Mutating a nanobody against Synchytrium LAMTOR5

The target is late endosomal/lysosomal adaptor and MAPK and MTOR activator 5 (LAMTOR5) from Synchytrium.

Target sequence: MSTSEQPSDAEKLLSHLMSTIPDQTGIIVASLDGSILASSGTLQDDRTVVSEALGIVKDARNLVASSSERDRMKRVTSLTKIVKVGDQLIAITADDKLLYVVNRTPQTQ

Starting nanobody (both chains are numbered sequentially, with no antibody scheme): QVQLVESGGALVQPGGSLRLSCAASGFTISNSYLRWYRQAPGKEREWVAGMNARNGVTSYEDSVKGRFTISRDDARNTVYLQMNSLKPEDTAVYYCNVLNEYNYWGQGTQVTVSS

This is the structural model for those sequences.
Amino acid sequence: MSTSEQPSDAEKLLSHLMSTIPDQTGIIVASLDGSILASSGTLQDDRTVVSEALGIVKDARNLVASSSERDRMKRVTSLTKIVKVGDQLIAITADDKLLYVVNRTPQTQ
Amino acid sequence: QVQLVESGGALVQPGGSLRLSCAASGFTISNSYLRWYRQAPGKEREWVAGMNARNGVTSYEDSVKGRFTISRDDARNTVYLQMNSLKPEDTAVYYCNVLNEYNYWGQGTQVTVSS
């Protein structure tokens, strides 16, 4: 039986990112505990990428919290890092709730 | 009315081939993320293949790479899964899925690979 259903918040985000980032080839929306909430393309269900991306986020937050500000770092609401892997760009963004990973192929001229 | 309808599931021998079709009506697949999932008895539904219809990028679960091919025909508004070199482990109900502003699921088509 065919169904249509309202997408979850993560699926809405996934769909939005797919429509607004023209050179994306894969996307993950995950919780900060590492659970994949929605994914697509070259990153579909890629738990290894999630684990590595969370490690990068944690290292970046620890770098900022090297002083007495460590407890305040738990309230950091936004972080973005771009990593180049061969001809692909991997954008890693996290807020206080979600991790976003986007694999991009740079546009050719 | 909005529908996704899968067809083409059959009983085949190991090493055989099948092509599954998923016809969409009531919406256009051209701006969507197109996927095939499968669910074997007693197991969770698992992703098999996907295509971003906007840019044509495809991806596959490791166990089907090189054997399965997702494609589409925009004029017929239909998604396909070509399945070659079928194995008993491929036995499952195959579901078509289309994600855009909504998350659409078909009813499934049974594929059985058995001697």
């Amino acid at each position: 039986m065919s169904t249509s259903e309202q997408p979850s918040d993560a699926e809405k985000l996934l769909s939005h990112l797919m429509s607004t980032i023209p050179d994306q080839t894969g996307i993950i929306v995950a919780s900060l505990d590492g659970s994949i909430l929605a994914s697509s393309g070259t990153l579909q269900d890629d738990r290894t990428v999630v684990s590595e991306a969370l490690g990068i986020v944690k290292d970046a937050r620890n770098l900022v919290a090297s002083s007495s500000e460590r407890d305040r770092m738990k309230r950091v609401t936004s972080l973005t890092k771009i990593v180049k892997v061969g001809d692909q760009l991997i954008a890693i963004t996290a807020d206080d709730k979600l991790l976003y990973v986007v694999n991009r192929t740079p546009q050719t001229q | 009315q909005v529908q996704l309808v899968e067809s083409g599931g059959a009983l085949v021998q190991p090493g055989g081939s099948l092509r599954l079709s998923c016809a969409a009506s009531g919406f256009t697949i051209s701006n969507s993320y197109l996927r095939w999932y499968r669910q074997a008895p007693g197991k969770e539904r698992e992703w098999v293949a996907g295509m971003n219809a906007r840019n044509g990028v495809t991806s596959y679960e490791d166990s089907v790479k090189g054997r399965f091919t997702i494609s589409r025909d925009d004029a017929r508004n239909t998604v396909y899964l070509q399945m070659n070199s079928l194995k008993p482990e491929d036995t499952a109900v195959y579901y078509c899925n289309v994600l855009n502003e909504y998350n659409y699921w078909g009813q499934g088509t049974q594929v059985t690979v058995s001697s």

Every structure and binding effect described here came from computation rather than experiment.

Round 1 combined Y33T, S59V and L99G, and predicted affinity fell. In the starting design, the first template, CDR1's Tyr33 lay against target Met18, Ser40 and Gly41 and hydrogen bonded to Gln44 and the Gly41 backbone. CDR2's Ser59 also bonded to that backbone, and CDR3's Leu99 touched target Leu14. The variant could not be placed reliably. Lost bulk and polar contacts may both have mattered, but no single mutation could be blamed.

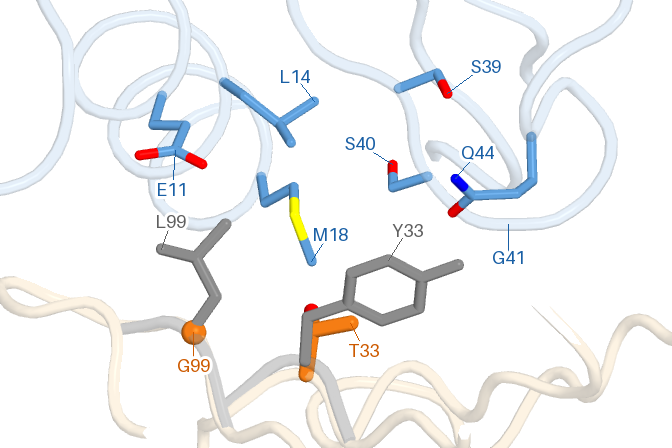
Y33T and L99G overlaid on the template pose, with old side chains gray, new ones orange and target residues, including Leu14, Met18 and Gln44, blue. In every panel, a dashed line is a polar contact in that particular model; the description keeps to bonds found in a majority of the models.

Round 2 tried R35H in CDR1, which was predicted to bind more weakly. Arg35 had donated a hydrogen bond to the backbone of target Ser39. Histidine is shorter and mostly uncharged, so it may have been a poor stand-in, though there was no dependable pose to check.

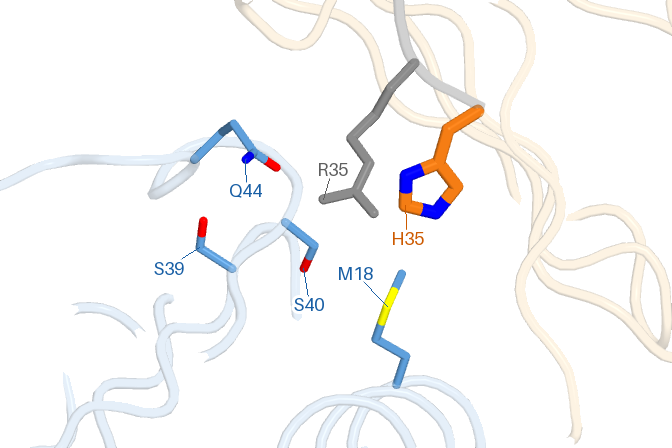
R35H with target Met18, Ser39, Ser40 and Gln44.

Round 3, Y104F in CDR3, left predicted affinity about the same. Either ring rested on target Ser4, suggesting that the hydroxyl added little. A backbone hydrogen bond from binder Asn100 to target Ser15 disappeared without evident cost. The template kept Tyr104.

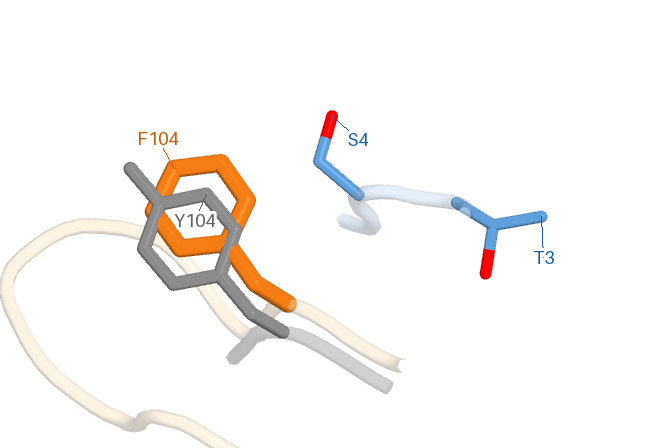
Y104F beside target Thr3 and Ser4.

In round 4, L99W was expected to reduce affinity. Leu99 had met Leu14 on the target helix, and the tryptophan variant had no trustworthy pose. The large indole may not have fitted beside the helix.

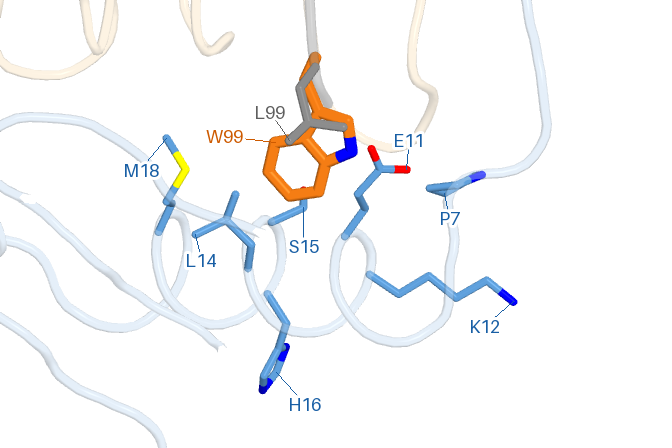
L99W overlaid on the template pose near target Glu11, Leu14 and Ser15.

Round 5 made Y102F in CDR3, and the predicted effect was neutral. Tyr102 had only grazed target Glu5, Gln6 and Pro7. Phenylalanine settled against Gln6, apparently too small a gain to matter, and the template stayed unchanged.

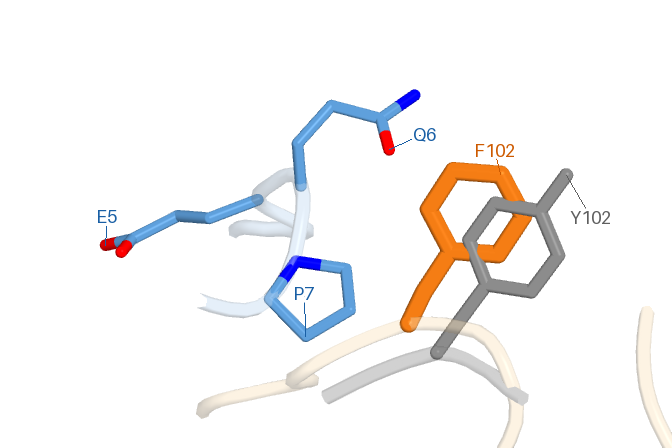
Y102F with target Glu5, Gln6 and Pro7.

Round 6 tested Y102M, and predicted affinity rose. Where tyrosine had skimmed the surface, methionine lay along target Ser4, Glu5 and Gln6, and binder Trp105 gained a hydrogen bond to Glu5. A flexible side chain probably followed this extended stretch better than either rigid ring. This variant became the template.

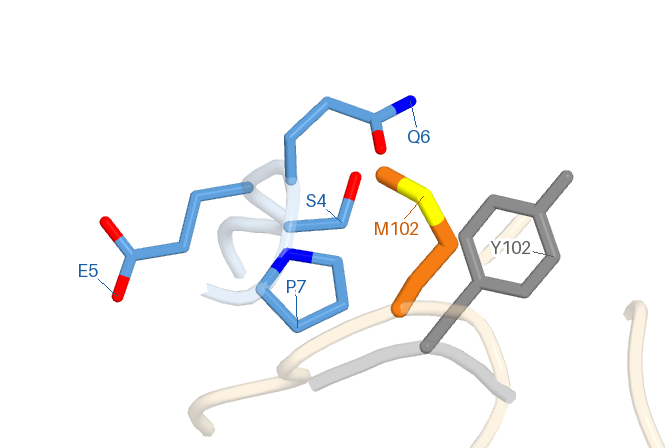
Y102M alongside target Ser4 through Pro7.

Round 7's N100T, also in CDR3, was predicted to diminish binding. Asn100 had brushed target Pro7 and Ser15, while threonine brushed only Ser15. Such faint contacts did not explain the loss; a beta-branched residue may have suited the loop less well.

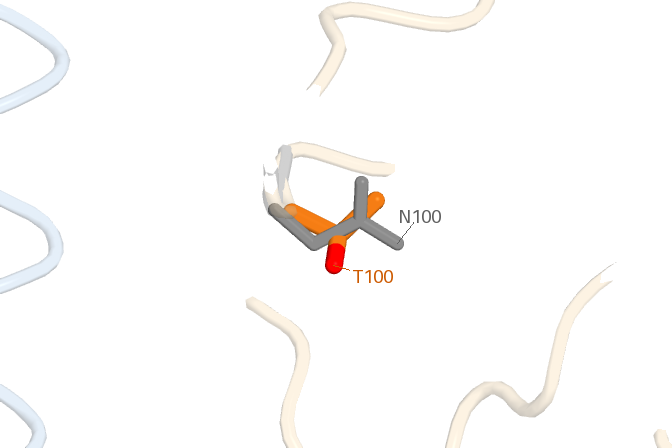
N100T, with no target residue near enough to draw.

Round 8 introduced Y33V, and the predicted effect was negative. Tyr33 had covered target Met18 and Ser40 while hydrogen bonding to Gly41 and Gln44. The variant's placement was uncertain, but valine has neither the reach nor the hydroxyl for that job. This isolated mutation supported an important role for the tyrosine.

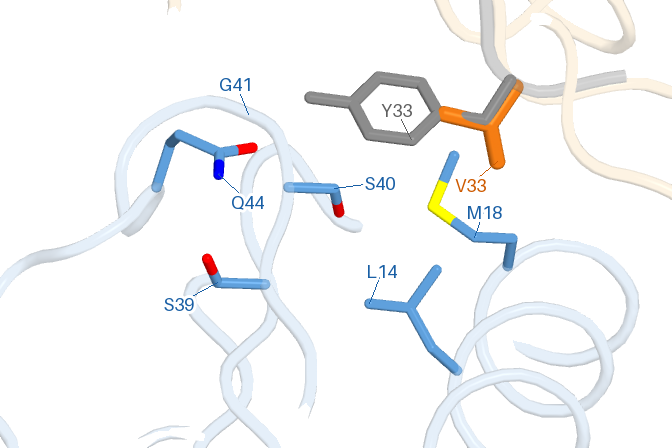
Y33V with target Met18, Ser40, Gly41 and Gln44.

With N55T in round 9, the nanobody was predicted to bind more weakly. CDR2's Asn55 had hydrogen bonded to the backbone of Pro22 in a target loop. No reliable pose emerged, though threonine's hydroxyl may have fallen short of where the amide reached.

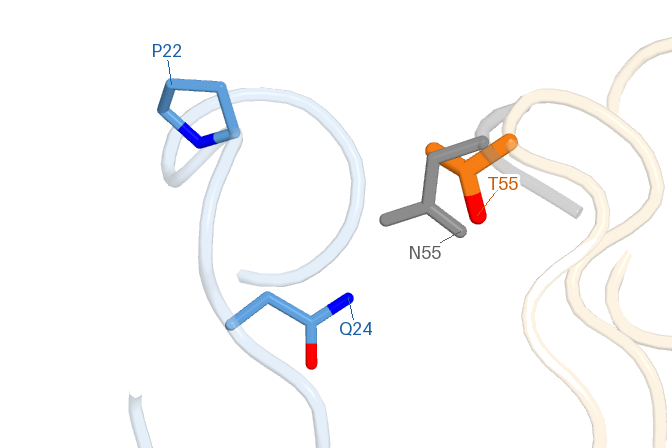
N55T near target Pro22 and Gln24.

Round 10 brought S59L, and predicted affinity fell sharply. Ser59 had sat against target Gly41, bonded to its backbone. Leucine is larger and cannot make that side-chain bond, so crowding at a close, polar spot was plausible, although the variant could not be positioned with confidence.

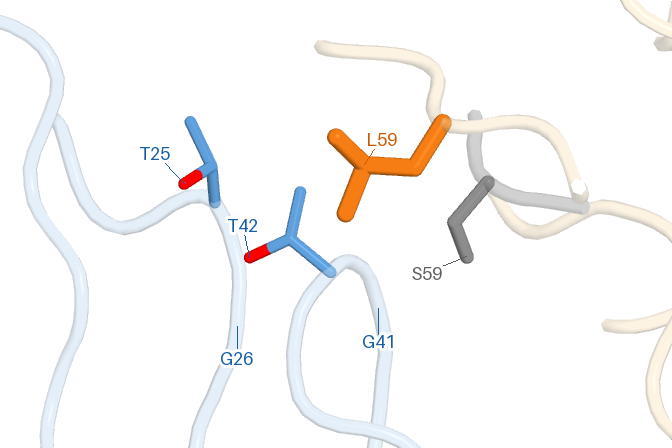
S59L with target Thr25, Gly26, Gly41 and Thr42.

Round 11, N52Q in CDR2, was expected to enhance affinity. Asn52 had simply leaned on target Met18. Glutamine kept that contact and added hydrogen bonds to target Gln24 and the Thr25 backbone, presumably because the extra methylene brought its amide within range. Gln52 joined Met102 in the template.

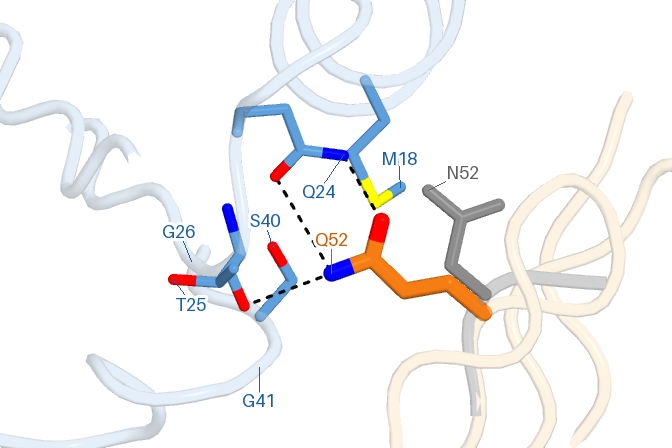
N52Q among target Met18, Gln24 and Thr25.

Round 12 grouped Y33N, R35N and E101W, and the predicted effect was strongly negative. In this template, binder Arg35 only skimmed target Ser39 and Gln44, and CDR3's Glu101 hardly reached target Pro7. Tyr33 still had its ring contacts and hydrogen bonds, making its loss a natural suspect. With no credible pose and three mutations, that remained a guess.

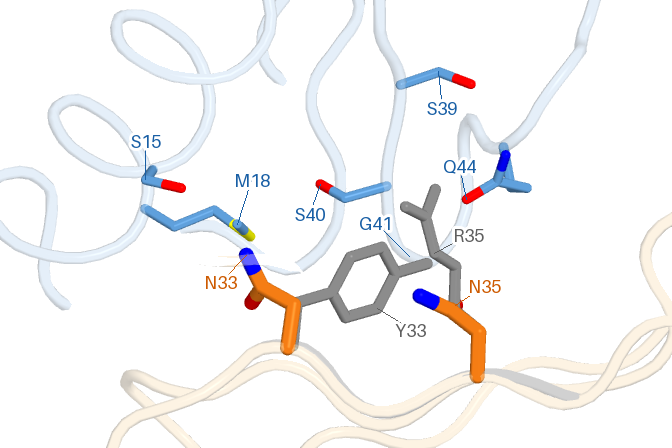
Y33N and R35N overlaid on the template pose near target Met18, Ser39 and Gln44.

In round 13, N103S lowered predicted affinity. CDR3's Asn103 had paired backbone to backbone with target Glu5 and hydrogen bonded to Glu11 on the helix. Serine kept the pairing but lost the Glu11 bond, probably through being shorter. A new salt bridge between binder Arg35 and target Glu11 did not make up the difference.

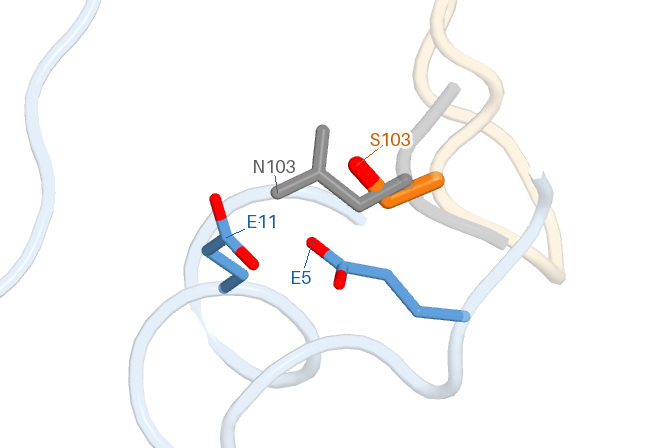
N103S with target Glu5 and Glu11.

Round 14 made R54L in CDR2, with predicted binding essentially unchanged. Arg54 had rested on target Ser19, whereas leucine found no lasting contact. Neither that contact nor the charge seemed worth much, and the template retained arginine.

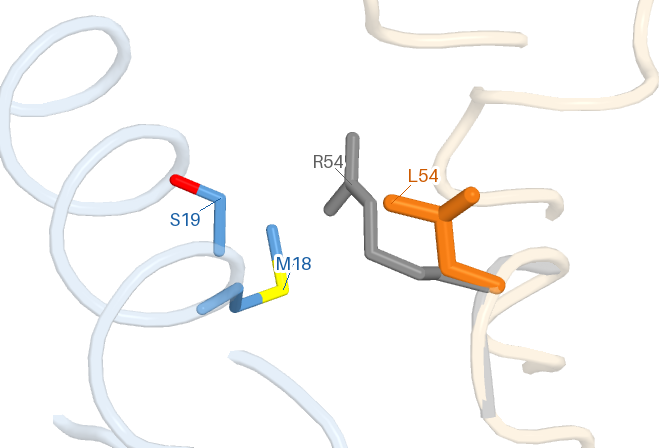
R54L near target Met18 and Ser19.

Round 15 repeated R35H on the current template, where it was predicted to bind much more weakly. Arg35 now made only glancing contact with target Ser39 and Gln44, and the variant had no convincing pose. The contacts could not account for so large a drop. Arginine may have supported neighboring binder residues or complemented the acidic target.

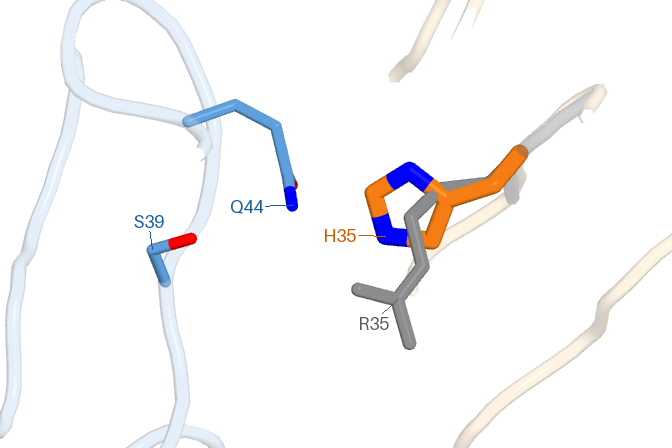
R35H overlaid on the template pose beside target Ser39 and Gln44.

Round 16 combined Y33N, Q52S and N55H, which was expected to reduce affinity greatly. It replaced Tyr33's ring, the Gln52 amide that reached target Gln24 and Thr25, and Asn55, then bonded to the target's Gln24 backbone. The binding mode became uncertain. Separate rounds had shown each position to be sensitive, but their shares here were unknown.

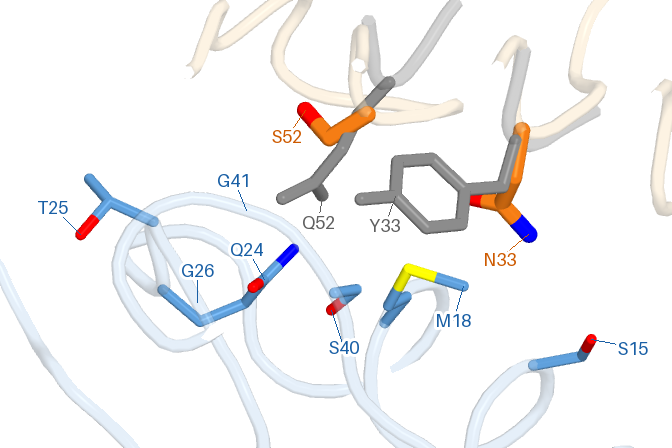
Y33N and Q52S overlaid on the template pose near target Met18, Gln24 and Thr25.

Round 17 tried S59I, and the predicted effect was negative. Isoleucine touched target Gly41 and Thr42, and binder Gln52 also came against Gly41, but serine's hydrogen bond to that backbone was gone. As with leucine, a larger nonpolar group seemed a poor match for this loop, even with added contact.

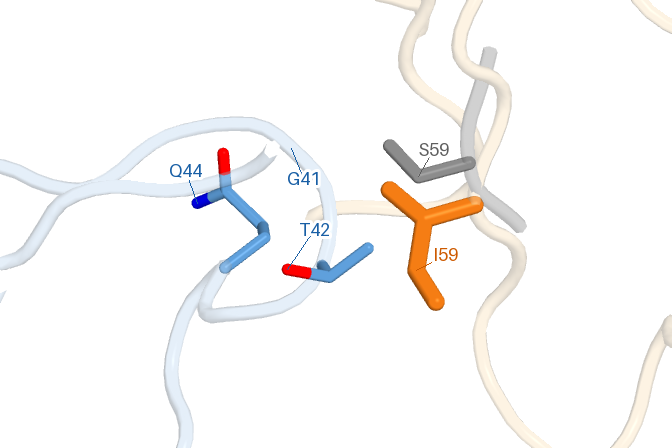
S59I with target Gly41, Thr42 and Gln44.

Round 18 combined S32A, R54Y and V57S, and the variant was predicted to bind more tightly. Position 32 in CDR1 had no stable target contact before or after. Tyr54 covered target Met18 as well as Ser19, while CDR2's Ser57 only grazed target Gln24 and Thr25, where valine had rested on Thr25.

The neighbors shifted too. Binder Tyr33 gained contact with target Leu14 and exchanged its bond to the Gly41 backbone for one to the Ser39 backbone. Binder Gln52 traded its bond with target Thr25 for one with Ser40, and binder Ser59 lost its bond to Gly41. The ring against the helix was an appealing explanation, but no mutation was isolated. All three entered the template.

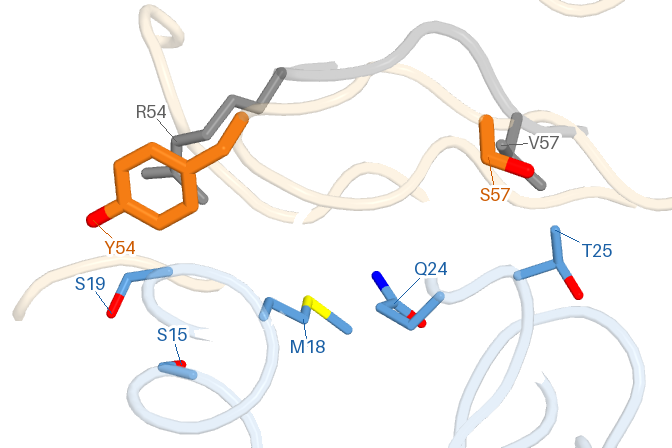
R54Y and V57S with target Met18, Ser19, Gln24 and Thr25.

Round 19 made Q52D, Y54R and M102Y, and was predicted to diminish binding substantially. Asp52 kept the Met18 contact and Gln24 bond on the target but lost the bond to Ser40. Arg54 still touched target Ser19 and bonded to the Met18 backbone instead of lying against that residue. Tyr102 retained only target Gln6. Binder Tyr33 gave up Leu14 and Ser39 and regained its Gly41 bond, while binder Ala53 left Met18. Coverage of both the helix and the N-terminal stretch thinned, a likely cause that could not be pinned on one mutation.

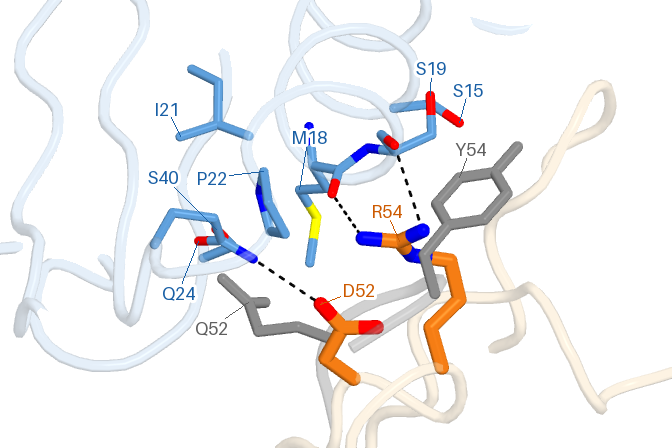
Q52D and Y54R near target Met18, Ser19, Gln24 and Ser40.

The best design was therefore the round 18 template, carrying S32A, N52Q, R54Y, V57S and Y102M. It was predicted to bind far more tightly than the start, with moderate confidence in the modelled interface.

Final sequence: QVQLVESGGALVQPGGSLRLSCAASGFTISNAYLRWYRQAPGKEREWVAGMQAYNGSTSYEDSVKGRFTISRDDARNTVYLQMNSLKPEDTAVYYCNVLNEMNYWGQGTQVTVSS

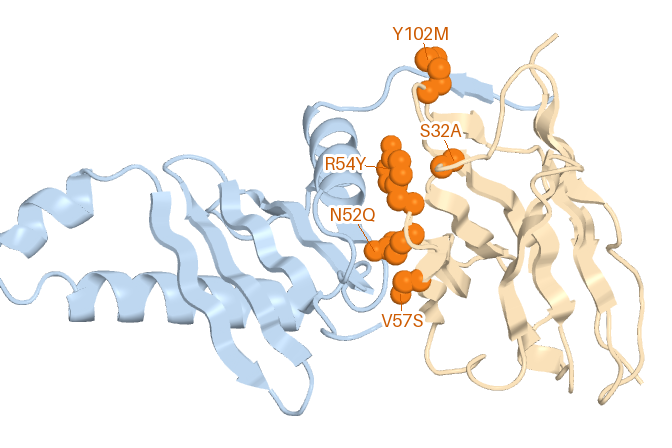
The final complex, with the target pale blue, the binder pale orange and mutated side chains as orange spheres.

For this target, the predictions favor a binder that covers the helix around Met18 and bonds to the nearby strands and loops. That means binder Tyr33 spanning target Leu14, Met18, Ser40 and Gln44, a long neutral amide at 52 reaching Gln24 and Ser40, and Asn55 meeting the backbone at Pro22 and Gln24. Tyrosine at 54 looks useful, though it was introduced only alongside other mutations. Along the target's N-terminus, the predictions favor flexible Met102, Asn103 reaching Glu11, and backbone pairing from binder Asn103 and Trp105 to target Glu5 and Thr3. Either tyrosine or phenylalanine serves at 104.

They also favor keeping binder Leu99, which ended up against target Pro7 and Glu11, a small polar residue at 59, and Arg35 and Asn100 despite their sparse contacts. The changes to avoid are shrinking Tyr33, shortening 52 or 103, large hydrophobic residues at 59, tryptophan at 99, histidine at 35, threonine at 55 or 100, and returning to an aromatic ring at 102.